# Mutations in a helical minibinder against a Pseudoalteromonadaceae orphan protein

A helical surface that mixes aromatic, aliphatic and charged side chains poses two demands at once: a binder must cover the nonpolar groups while leaving the charges paired or exposed to water. The target presenting this surface is an orphan protein from Pseudoalteromonadaceae, possibly a single domain of it, and the binder has 91 residues.

Target sequence: MKHLMFGVFILLMLSACGKKAEPEQTEIQQSPEVTLGQQFDSYQGLAWQVVEALQNQSTAQHLQDLTLKLISSSTGLFLNLKAQLPECEASLQAMANVTEFQQQQSDDTEALKNEITINLEPELPEFAAASCYHAQQLLLNPLAIYKLAQQTGLAQDDYQSAKLKMIDSFARIKQLELITAID

Starting binder sequence: DEEEFTEEEEEEIEEYLEELFKDLEEAEDKGELFEFFKSLLDLLISPDKRRNLKPFAEFLKEFIKEYIEEDENVELLFEIIESIMEVAEEQ

In silico complex, binder last:
């Protein structure tokens, strides 16, 4: 049975999901009630900005800002995944802890108040299943790019390798969507 | 391996994708490129369509190469498709 249904059916479902599936979405609703699907969408949006920045060879500072924003906004995603993937509980909790960082405080200026410290070399628990490995890449990929952007001088090979790392996150998200069967 | 696409099915998908990419090319909006990329990801990795991943990915690459003039965007989309294929095969 050859099918028109194949192409049309897929697209209609995808378009409807992208536009109307979330009537309560606002640009700033970062709460525990946010669905896992919305959290995947938020991650993908920021990850795409990183990909664009890498393709355009943006400054190291811009790459740091984008990857920190992606990492720091992923706490809810990892905690939500923890609830759905109990075999990954220890790993996802450790990942969520890494995404929470303390601003270094100073009695000097506001610029010093905005310093952020992140654990660049987290020790993550041993993998229990492939799902845990896919989830870990969602933290490790942007973290590797952040670390790369702290080095002096970025060569074209650095931008290319970082781009491939960020792209890997999109594939991991799609695997996680299949594994969690979000409806 | 698995070949479920007939010439008729390929032609229908091709006409559909032509309209999508034509609208994208005329808009010149990078936000719309991301939305088309998300649609391509969902086509490649779907619970109902996963069985045809490899032939479908090859079809999309040929279509992308013919309809997107900018080599940088073609290379980006190819890298994305290859990464998805590699991750899917790790399972």
């Amino acid at each position: 049975m050859k099918h028109l249904m194949f192409g049309v059916f897929i697209l209609l479902m995808l378009s409807a999901c992208g536009k109307k599936a979330e009537p309560e979405q606002t640009e700033i609703q970062q709460s525990p009630e946010v669905t896992l699907g919305q959290q995947f969408d938020s991650y993908q949006g920021l990850a795409w900005q990183v990909v664009e920045a890498l393709q355009n060879q943006s400054t190291a500072q811009h790459l740091q800002d984008l990857t920190l924003k992606l990492i720091s906004s992923s706490t809810g995603l990892f905690l939500n995944l923890k609830a759905q993937l109990p075999e990954c509980e220890a790993s996802l909790q450790a990942m969520a802890n890494v995404t929470e960082f303390q601003q270094q405080q100073s009695d000097d200026t506001e610029a010093l108040k905005n310093e952020i410290t992140i654990n660049l070399e987290p020790e993550l628990p041993e993998f229990a299943a492939a799902s845990c490995y896919h989830a870990q890449q969602l933290l490790l990929n942007p973290l590797a790019i952040y670390k790369l952007a702290q080095q002096t001088g970025l060569a074209q090979d650095d931008y290319q390798s970082a781009k491939l790392k960020m792209i890997d996150s999109f594939a991991r998200i799609k695997q996680l969507e299949l594994i969690t069967a979000i409806d | 391996d698995e070949e479920e696409f007939t010439e008729e099915e390929e032609e229908e998908i091709e006409e559909y994708l032509e309209e999508l990419f034509k609208d994208l090319e005329e808009a010149e909006d990078k936000g719309e490129l991301f939305e088309f990329f998300k649609s391509l990801l969902d086509l490649l990795i779907s619970p109902d369509k996963r069985r045809n991943l490899k032939p479908f990915a090859e079809f999309l690459k040929e279509f992308i190469k013919e309809y997107i003039e900018e080599d940088e965007n073609v290379e980006l989309l190819f890298e994305i498709i290859e990464s998805i294929m590699e991750v899917a095969e790790e399972q």

All structures and changes in binding here come from computation, not experiment. Every mutation is in the binder, and each mutant is compared with the parent sequence, the best design up to that point. The starting design has no reliably modelled placement on the target.

## 1. D48Q+I80F

D48Q+I80F is predicted to bind more tightly and becomes the parent sequence. The binder now takes a defined position, with F80 in helix 4 lying against target W48, I167 and F170. Q48, in a loop, makes no lasting contact. The fit of an aromatic ring to this nonpolar patch is the likelier cause, although removing the charge of D48 may contribute.

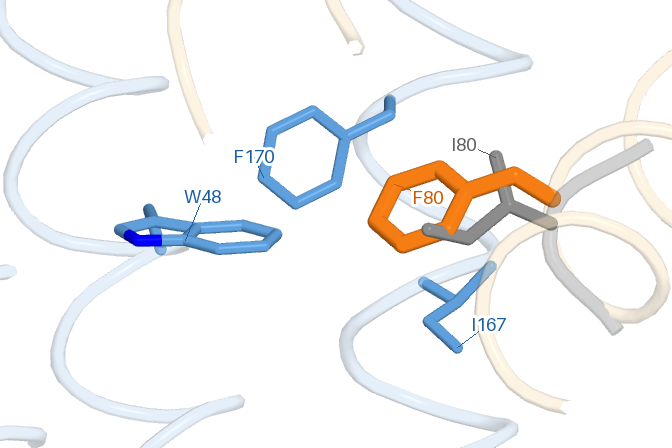
I80F is shown with target W48, I167 and F170, with the old side chain in gray, the new one in orange and target residues in blue. Each close-up shows one of several predicted models, with close polar atoms joined by dashes; the text counts only contacts that most of the models share.

## 2. L41E+E90D+Q91S

L41E+E90D+Q91S is far inferior by the score, and its placement becomes uncertain. In the parent, L41 in helix 2 rests against target K174, E90 in helix 4 forms a salt bridge with target R172, and terminal Q91 hydrogen-bonds to target H134. Glutamate puts a charge at a packing position, while aspartate and serine may be too short to reach their partners.

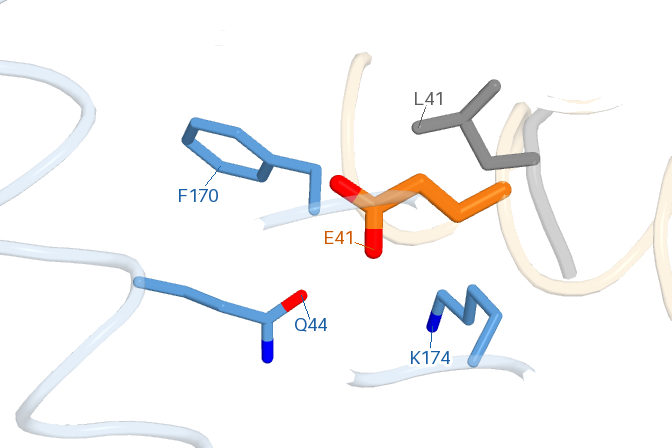
L41E is shown with target Q44, F170 and K174, with the mutant overlaid on the parent's pose.

## 3. F34S+E90Y

F34S+E90Y is predicted to bind much more weakly, with no dependable pose. F34 in helix 2 normally covers target Q44, G45, W48 and F170, an area that serine is too small to fill. Tyrosine also removes the charge that pairs E90 with target R172. Either loss could be responsible.

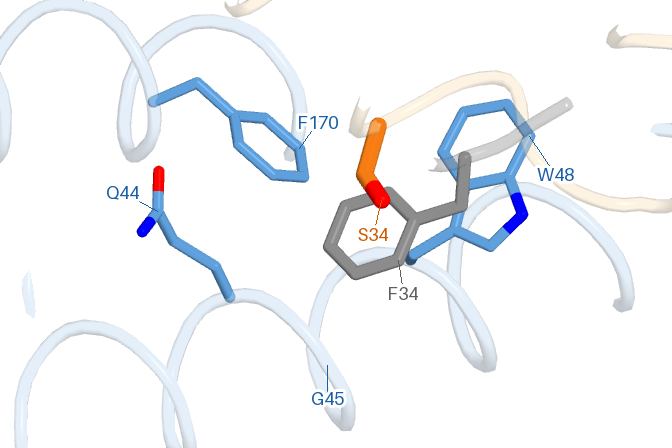
F34S is shown with target Q44, G45, W48 and F170.

## 4. K30R+F80V+Q91K

By the score, K30R+F80V+Q91K falls far below the parent sequence, and no clear binding mode remains. Arginine keeps the charge of K30, which lies in helix 2 against target E52, while lysine replaces the amide that bonds to target H134. Valine offers target W48, I167 and F170 much less surface than F80, plausibly the most damaging change.

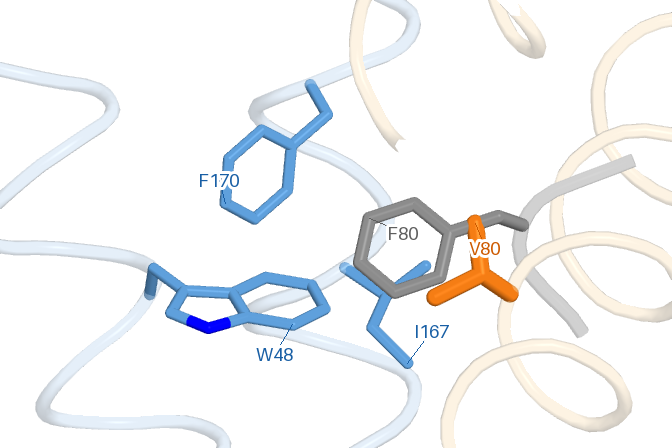
F80V is shown with target W48, I167 and F170.

## 5. K30S+K38Q+F80I

Much weaker binding is predicted for K30S+K38Q+F80I, which cannot be placed with confidence. It shortens the side chain beside target E52, removes the helix 2 charge that pairs K38 with target D41, and restores the original isoleucine at position 80. Both designs with I80 lack a reliable pose, suggesting that a branched aliphatic group poorly replaces the ring.

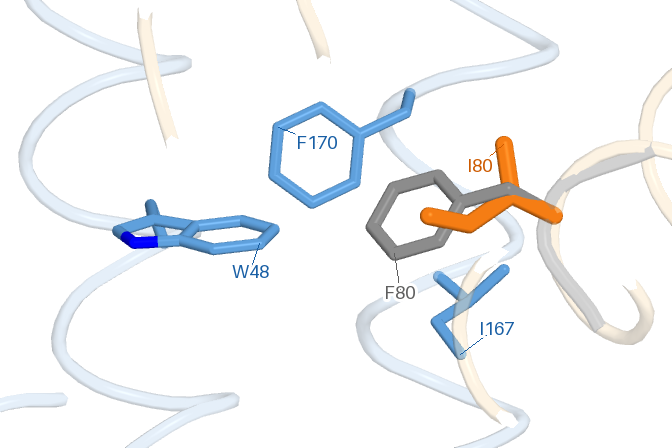
F80I is shown with target W48, I167 and F170.

## 6. K30S+L41M

K30S+L41M is superior by the score and is carried forward. S30 hydrogen-bonds to target W48 and E52, whereas lysine only leaned on E52. M41 keeps leucine's contact with target K174. The small hydroxyl side chain seems well suited to the edge of the patch, though the two mutations cannot be separated. The salt bridge from K38 to target D41 disappears, so neither its loss nor K30S alone readily explains mutant 5.

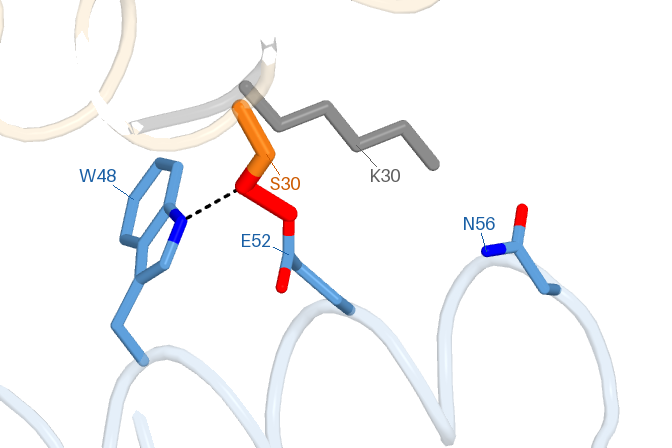
K30S is shown with target W48, E52 and N56.

## 7. F36Q+E86R

F36Q+E86R is predicted to bind about as tightly as the parent sequence, which is retained. Position 36 in helix 2 has no persistent contact with either side chain. In helix 4, R86 gains a salt bridge to target D168, where E86 had no partner. The new ion pair brings no net benefit here, perhaps because water competes for it or F36Q offsets it.

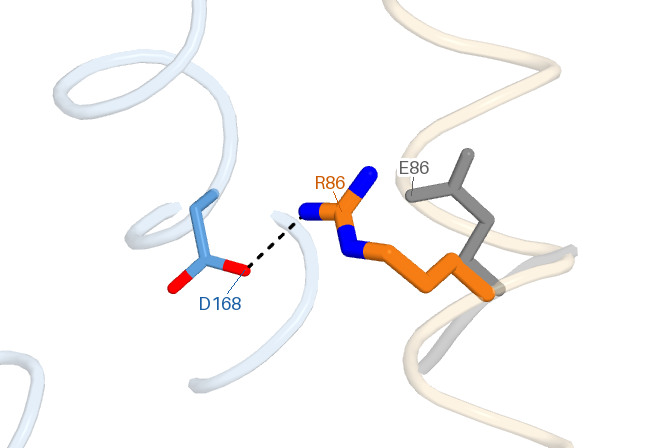
E86R is shown with target D168.

## 8. I45P+F80Y

I45P+F80Y is greatly inferior by the score and has no well-defined pose. I45, in the loop after helix 2, normally touches target K174 and L178, and proline both shortens its reach and constrains the backbone. Tyrosine keeps the ring at position 80 but brings a hydroxyl into nonpolar surroundings. Either change may be costly.

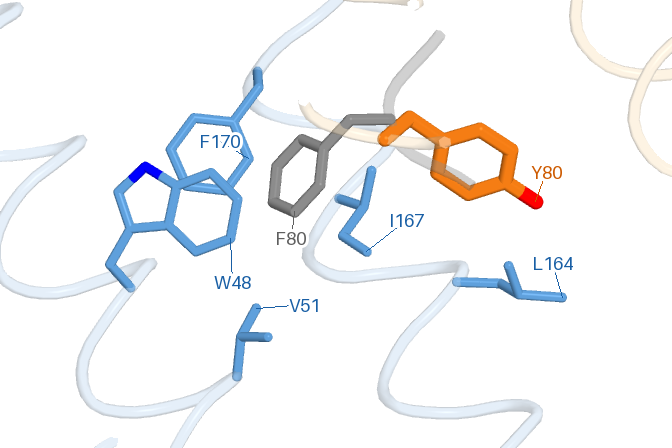
F80Y is shown with target W48, V51, L164, I167 and F170.

## 9. E72Q+S83M

The score is essentially unchanged for E72Q+S83M, and neither mutation is kept. Loop position 72 grazes target Q55 before and after. In helix 4, S83 only brushes target I167, D168 and A171, whereas M83 packs against target L164, I167 and D168. The binder shifts and K38 regains its salt bridge to target D41, yet these extra contacts yield no predicted advantage.

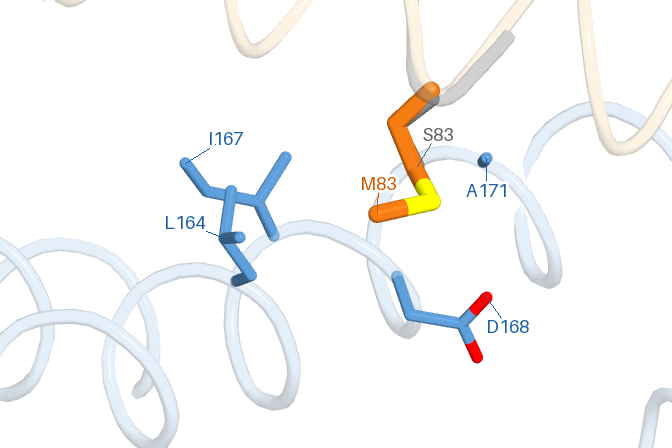
S83M is shown with target L164, I167, D168 and A171.

## 10. R50L+V87W

R50L+V87W is predicted to bind far more weakly, and its position is unresolved. In the parent, loop residue R50 lies against target L178, and V87 in helix 4 sits against target A171, R172 and Q175. Tryptophan is probably too bulky for this close approach of helices, although the change at position 50 may also matter.

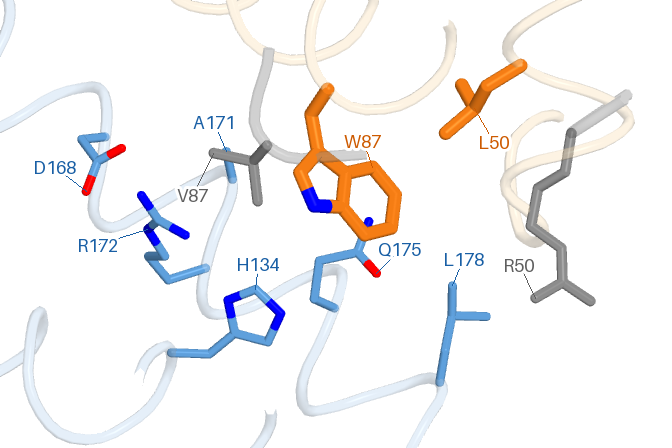
V87W and R50L are shown with target H134, D168, A171, R172, Q175 and L178, with the mutant overlaid on the parent's pose.

## 11. E79Q+I84V+E90P

For E79Q+I84V+E90P, predicted binding is much weaker. The pose shifts, and all three helix 4 positions lose contacts. Q79 still touches target L164 but lacks glutamate's hydrogen bond to target Q160 and salt bridge to target K163. V84 only skims target A171, whereas I84 packed against it and target K174. P90 gives up the salt bridge to target R172 and may disrupt the helix end.

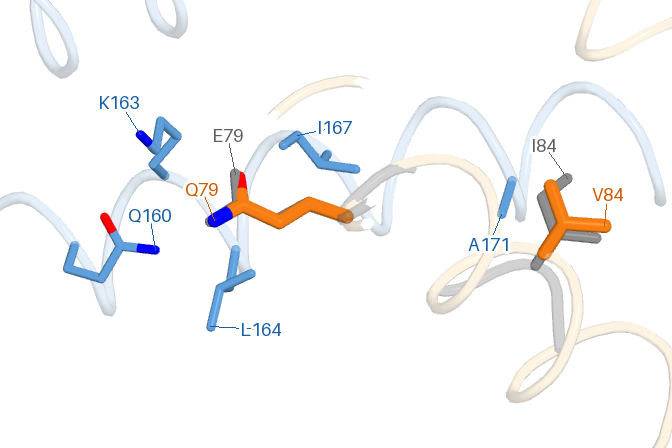
E79Q and I84V are shown with target Q160, K163, L164, I167 and A171, with the parent binder overlaid on the new pose.

## 12. E90L+Q91L

E90L+Q91L is far inferior to the parent sequence by the score, with no trustworthy placement. Leucine cannot reproduce the salt bridge from E90 to target R172, and Q91 has only glancing contact with target A130 and H134 to build on. This largely polar region appears to offer little to a hydrophobic terminus.

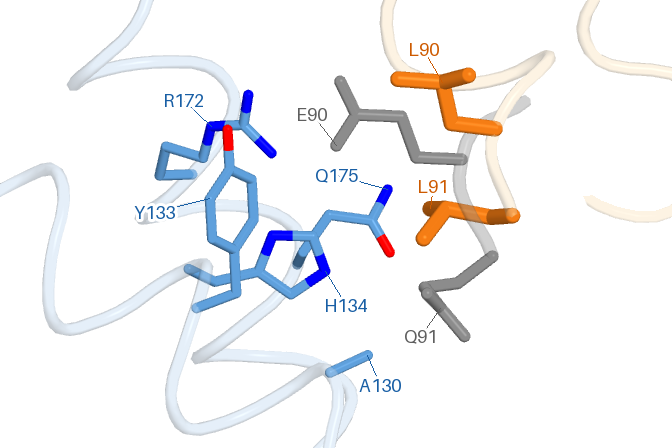
Q91L and E90L are shown with target A130, Y133, H134, R172 and Q175, with the mutant overlaid on the parent's pose.

## 13. K38M+K49R

Tighter binding is predicted for K38M+K49R, which becomes the parent sequence. K38 scarcely reached target D41, whereas M38 packs against target F170. Loop position 49 stays out of contact. As the binder shifts, F37 gains target I167, and M41 and I45 gain target A171. Meanwhile F34 loses target Q44 and G45, and I45 loses target L178. Extending the nonpolar face with methionine is a plausible source of the gain.

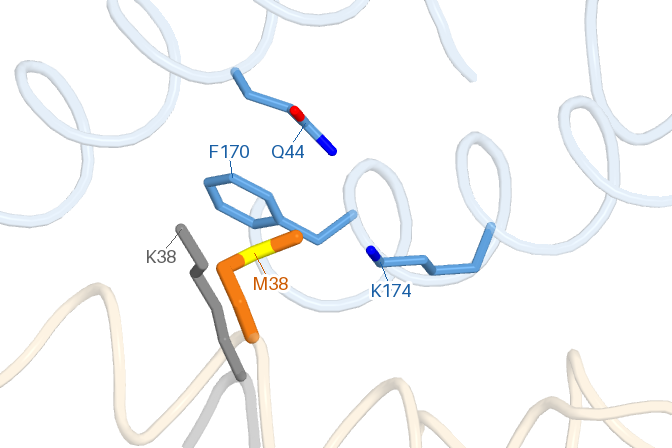
K38M is shown with target Q44, F170 and K174, with the parent binder overlaid on the new pose.

## 14. F37R+E79A

F37R+E79A is predicted to bind much more weakly and no longer docks reliably. F37 in helix 2 packs against target W48 and I167, where a charged arginine would probably be poorly solvated. E79 makes only light contact with target Q160 and L164 in this parent, so F37R is the stronger suspect, though it is not tested alone.

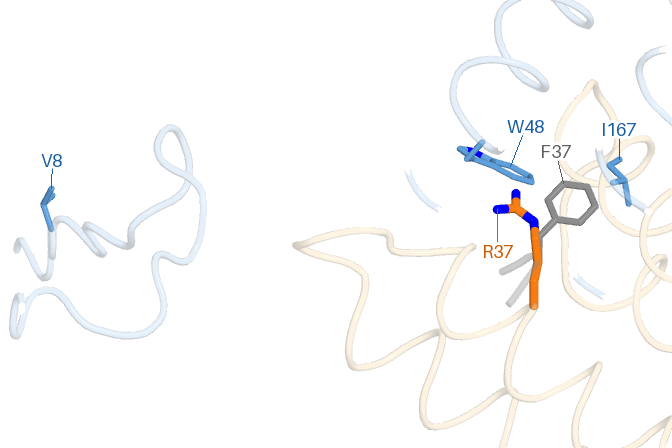
F37R is shown with target V8, W48 and I167.

## 15. R50A+A88I

R50A+A88I is inferior by the score and adopts a different pose. A50 loses arginine's marginal contact with target Q175. In helix 4, the backbone hydrogen bond from A88 to that glutamine gives way to a faint contact from I88. The larger, branched side chain may hinder the close approach that the bond requires.

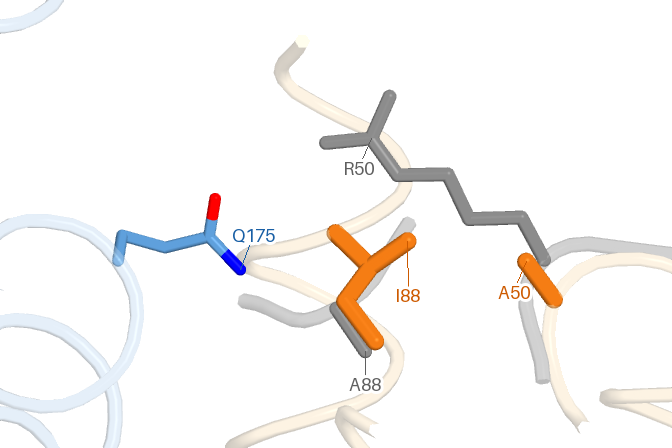
A88I and R50A are shown with target Q175, with the parent binder overlaid on the new pose.

## 16. E58V+E86R+Q91N

E58V+E86R+Q91N is predicted to bind more tightly, and all three mutations are kept. N91 hydrogen-bonds to target H134 and Q175, whereas Q91 only grazed target A130 and Q175. Previously unpaired position 86 forms a salt bridge to target D168, while position 58 in helix 3 remains out of contact. E86R brought no net gain in mutant 7, so the shorter amide may be important, but no mutation is isolated.

The pose also shifts. F34 and M38 gain target Q44, while F34, F37 and I45 lose target F170, I167 and A171, respectively. Binder D42 comes close to the like charge of target E177.

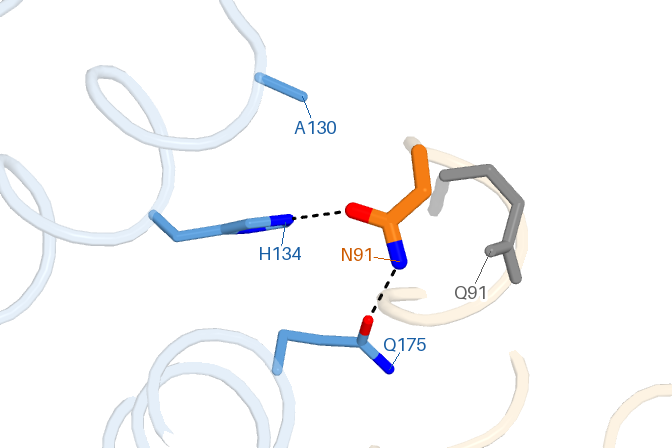
Q91N is shown with target A130, H134 and Q175, with the parent binder overlaid on the new pose.

## 17. Y16F+P55A

Y16F+P55A is far inferior by the score and is not kept. The pose shifts, yet neither position 16 in helix 1 nor position 55 in helix 3 holds a steady contact before or after. The contacts do not explain this result, and an effect on the binder's own fold is only a possibility.

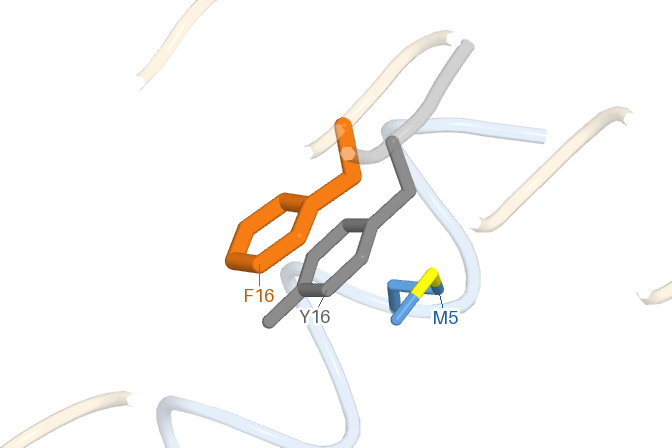
Y16F is shown with target M5, with the parent binder overlaid on the new pose.

## What the predictions favor at this site

The best design is mutant 16, which carries K30S+K38M+L41M+D48Q+K49R+E58V+I80F+E86R+Q91N. It is far superior to the starting design by the score, and its interface is modelled with confidence.

Final binder sequence: DEEEFTEEEEEEIEEYLEELFKDLEEAEDSGELFEFFMSLMDLLISPQRRRNLKPFAVFLKEFIKEYIEEDENVELLFEFIESIMRVAEEN

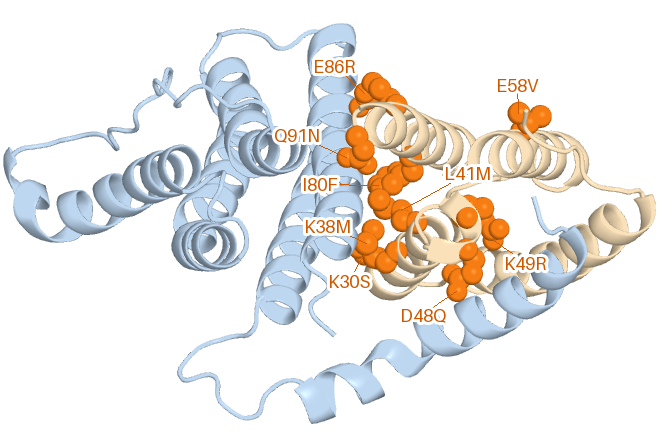
The whole final complex is shown with the target in pale blue, the binder in pale orange and side chains that differ from the start as orange spheres.

The predictions favor a nonpolar face, built from helices 2 and 4, over target W48, I167 and F170. Phenylalanines at binder positions 34, 37 and 80 surround target W48, supported by L33 and L76. Methionines at 38 and 41 cover target F170, I45 and P47 meet target L178, and I84 and V87 supply moderately sized aliphatic groups against target A171.

Around this face, the favored side chains are polar and matched to their partners. Binder S30 hydrogen-bonds to target W48 and E52, and N91 to target H134 and Q175. Binder D42, E79, R86 and E90 pair with target K174, K163, D168 and R172, respectively. Every mutant that replaces E90 fares much worse, although each has other mutations too.

With the same caution about combined mutations, the predictions argue against shrinking F34 or F80, adding a hydroxyl to F80, placing charges at 37 or 41, enlarging 87 or 88, introducing proline at 45 or 90, and making the terminus hydrophobic. An added contact does not guarantee tighter predicted binding, and residues outside the interface are not necessarily free to change.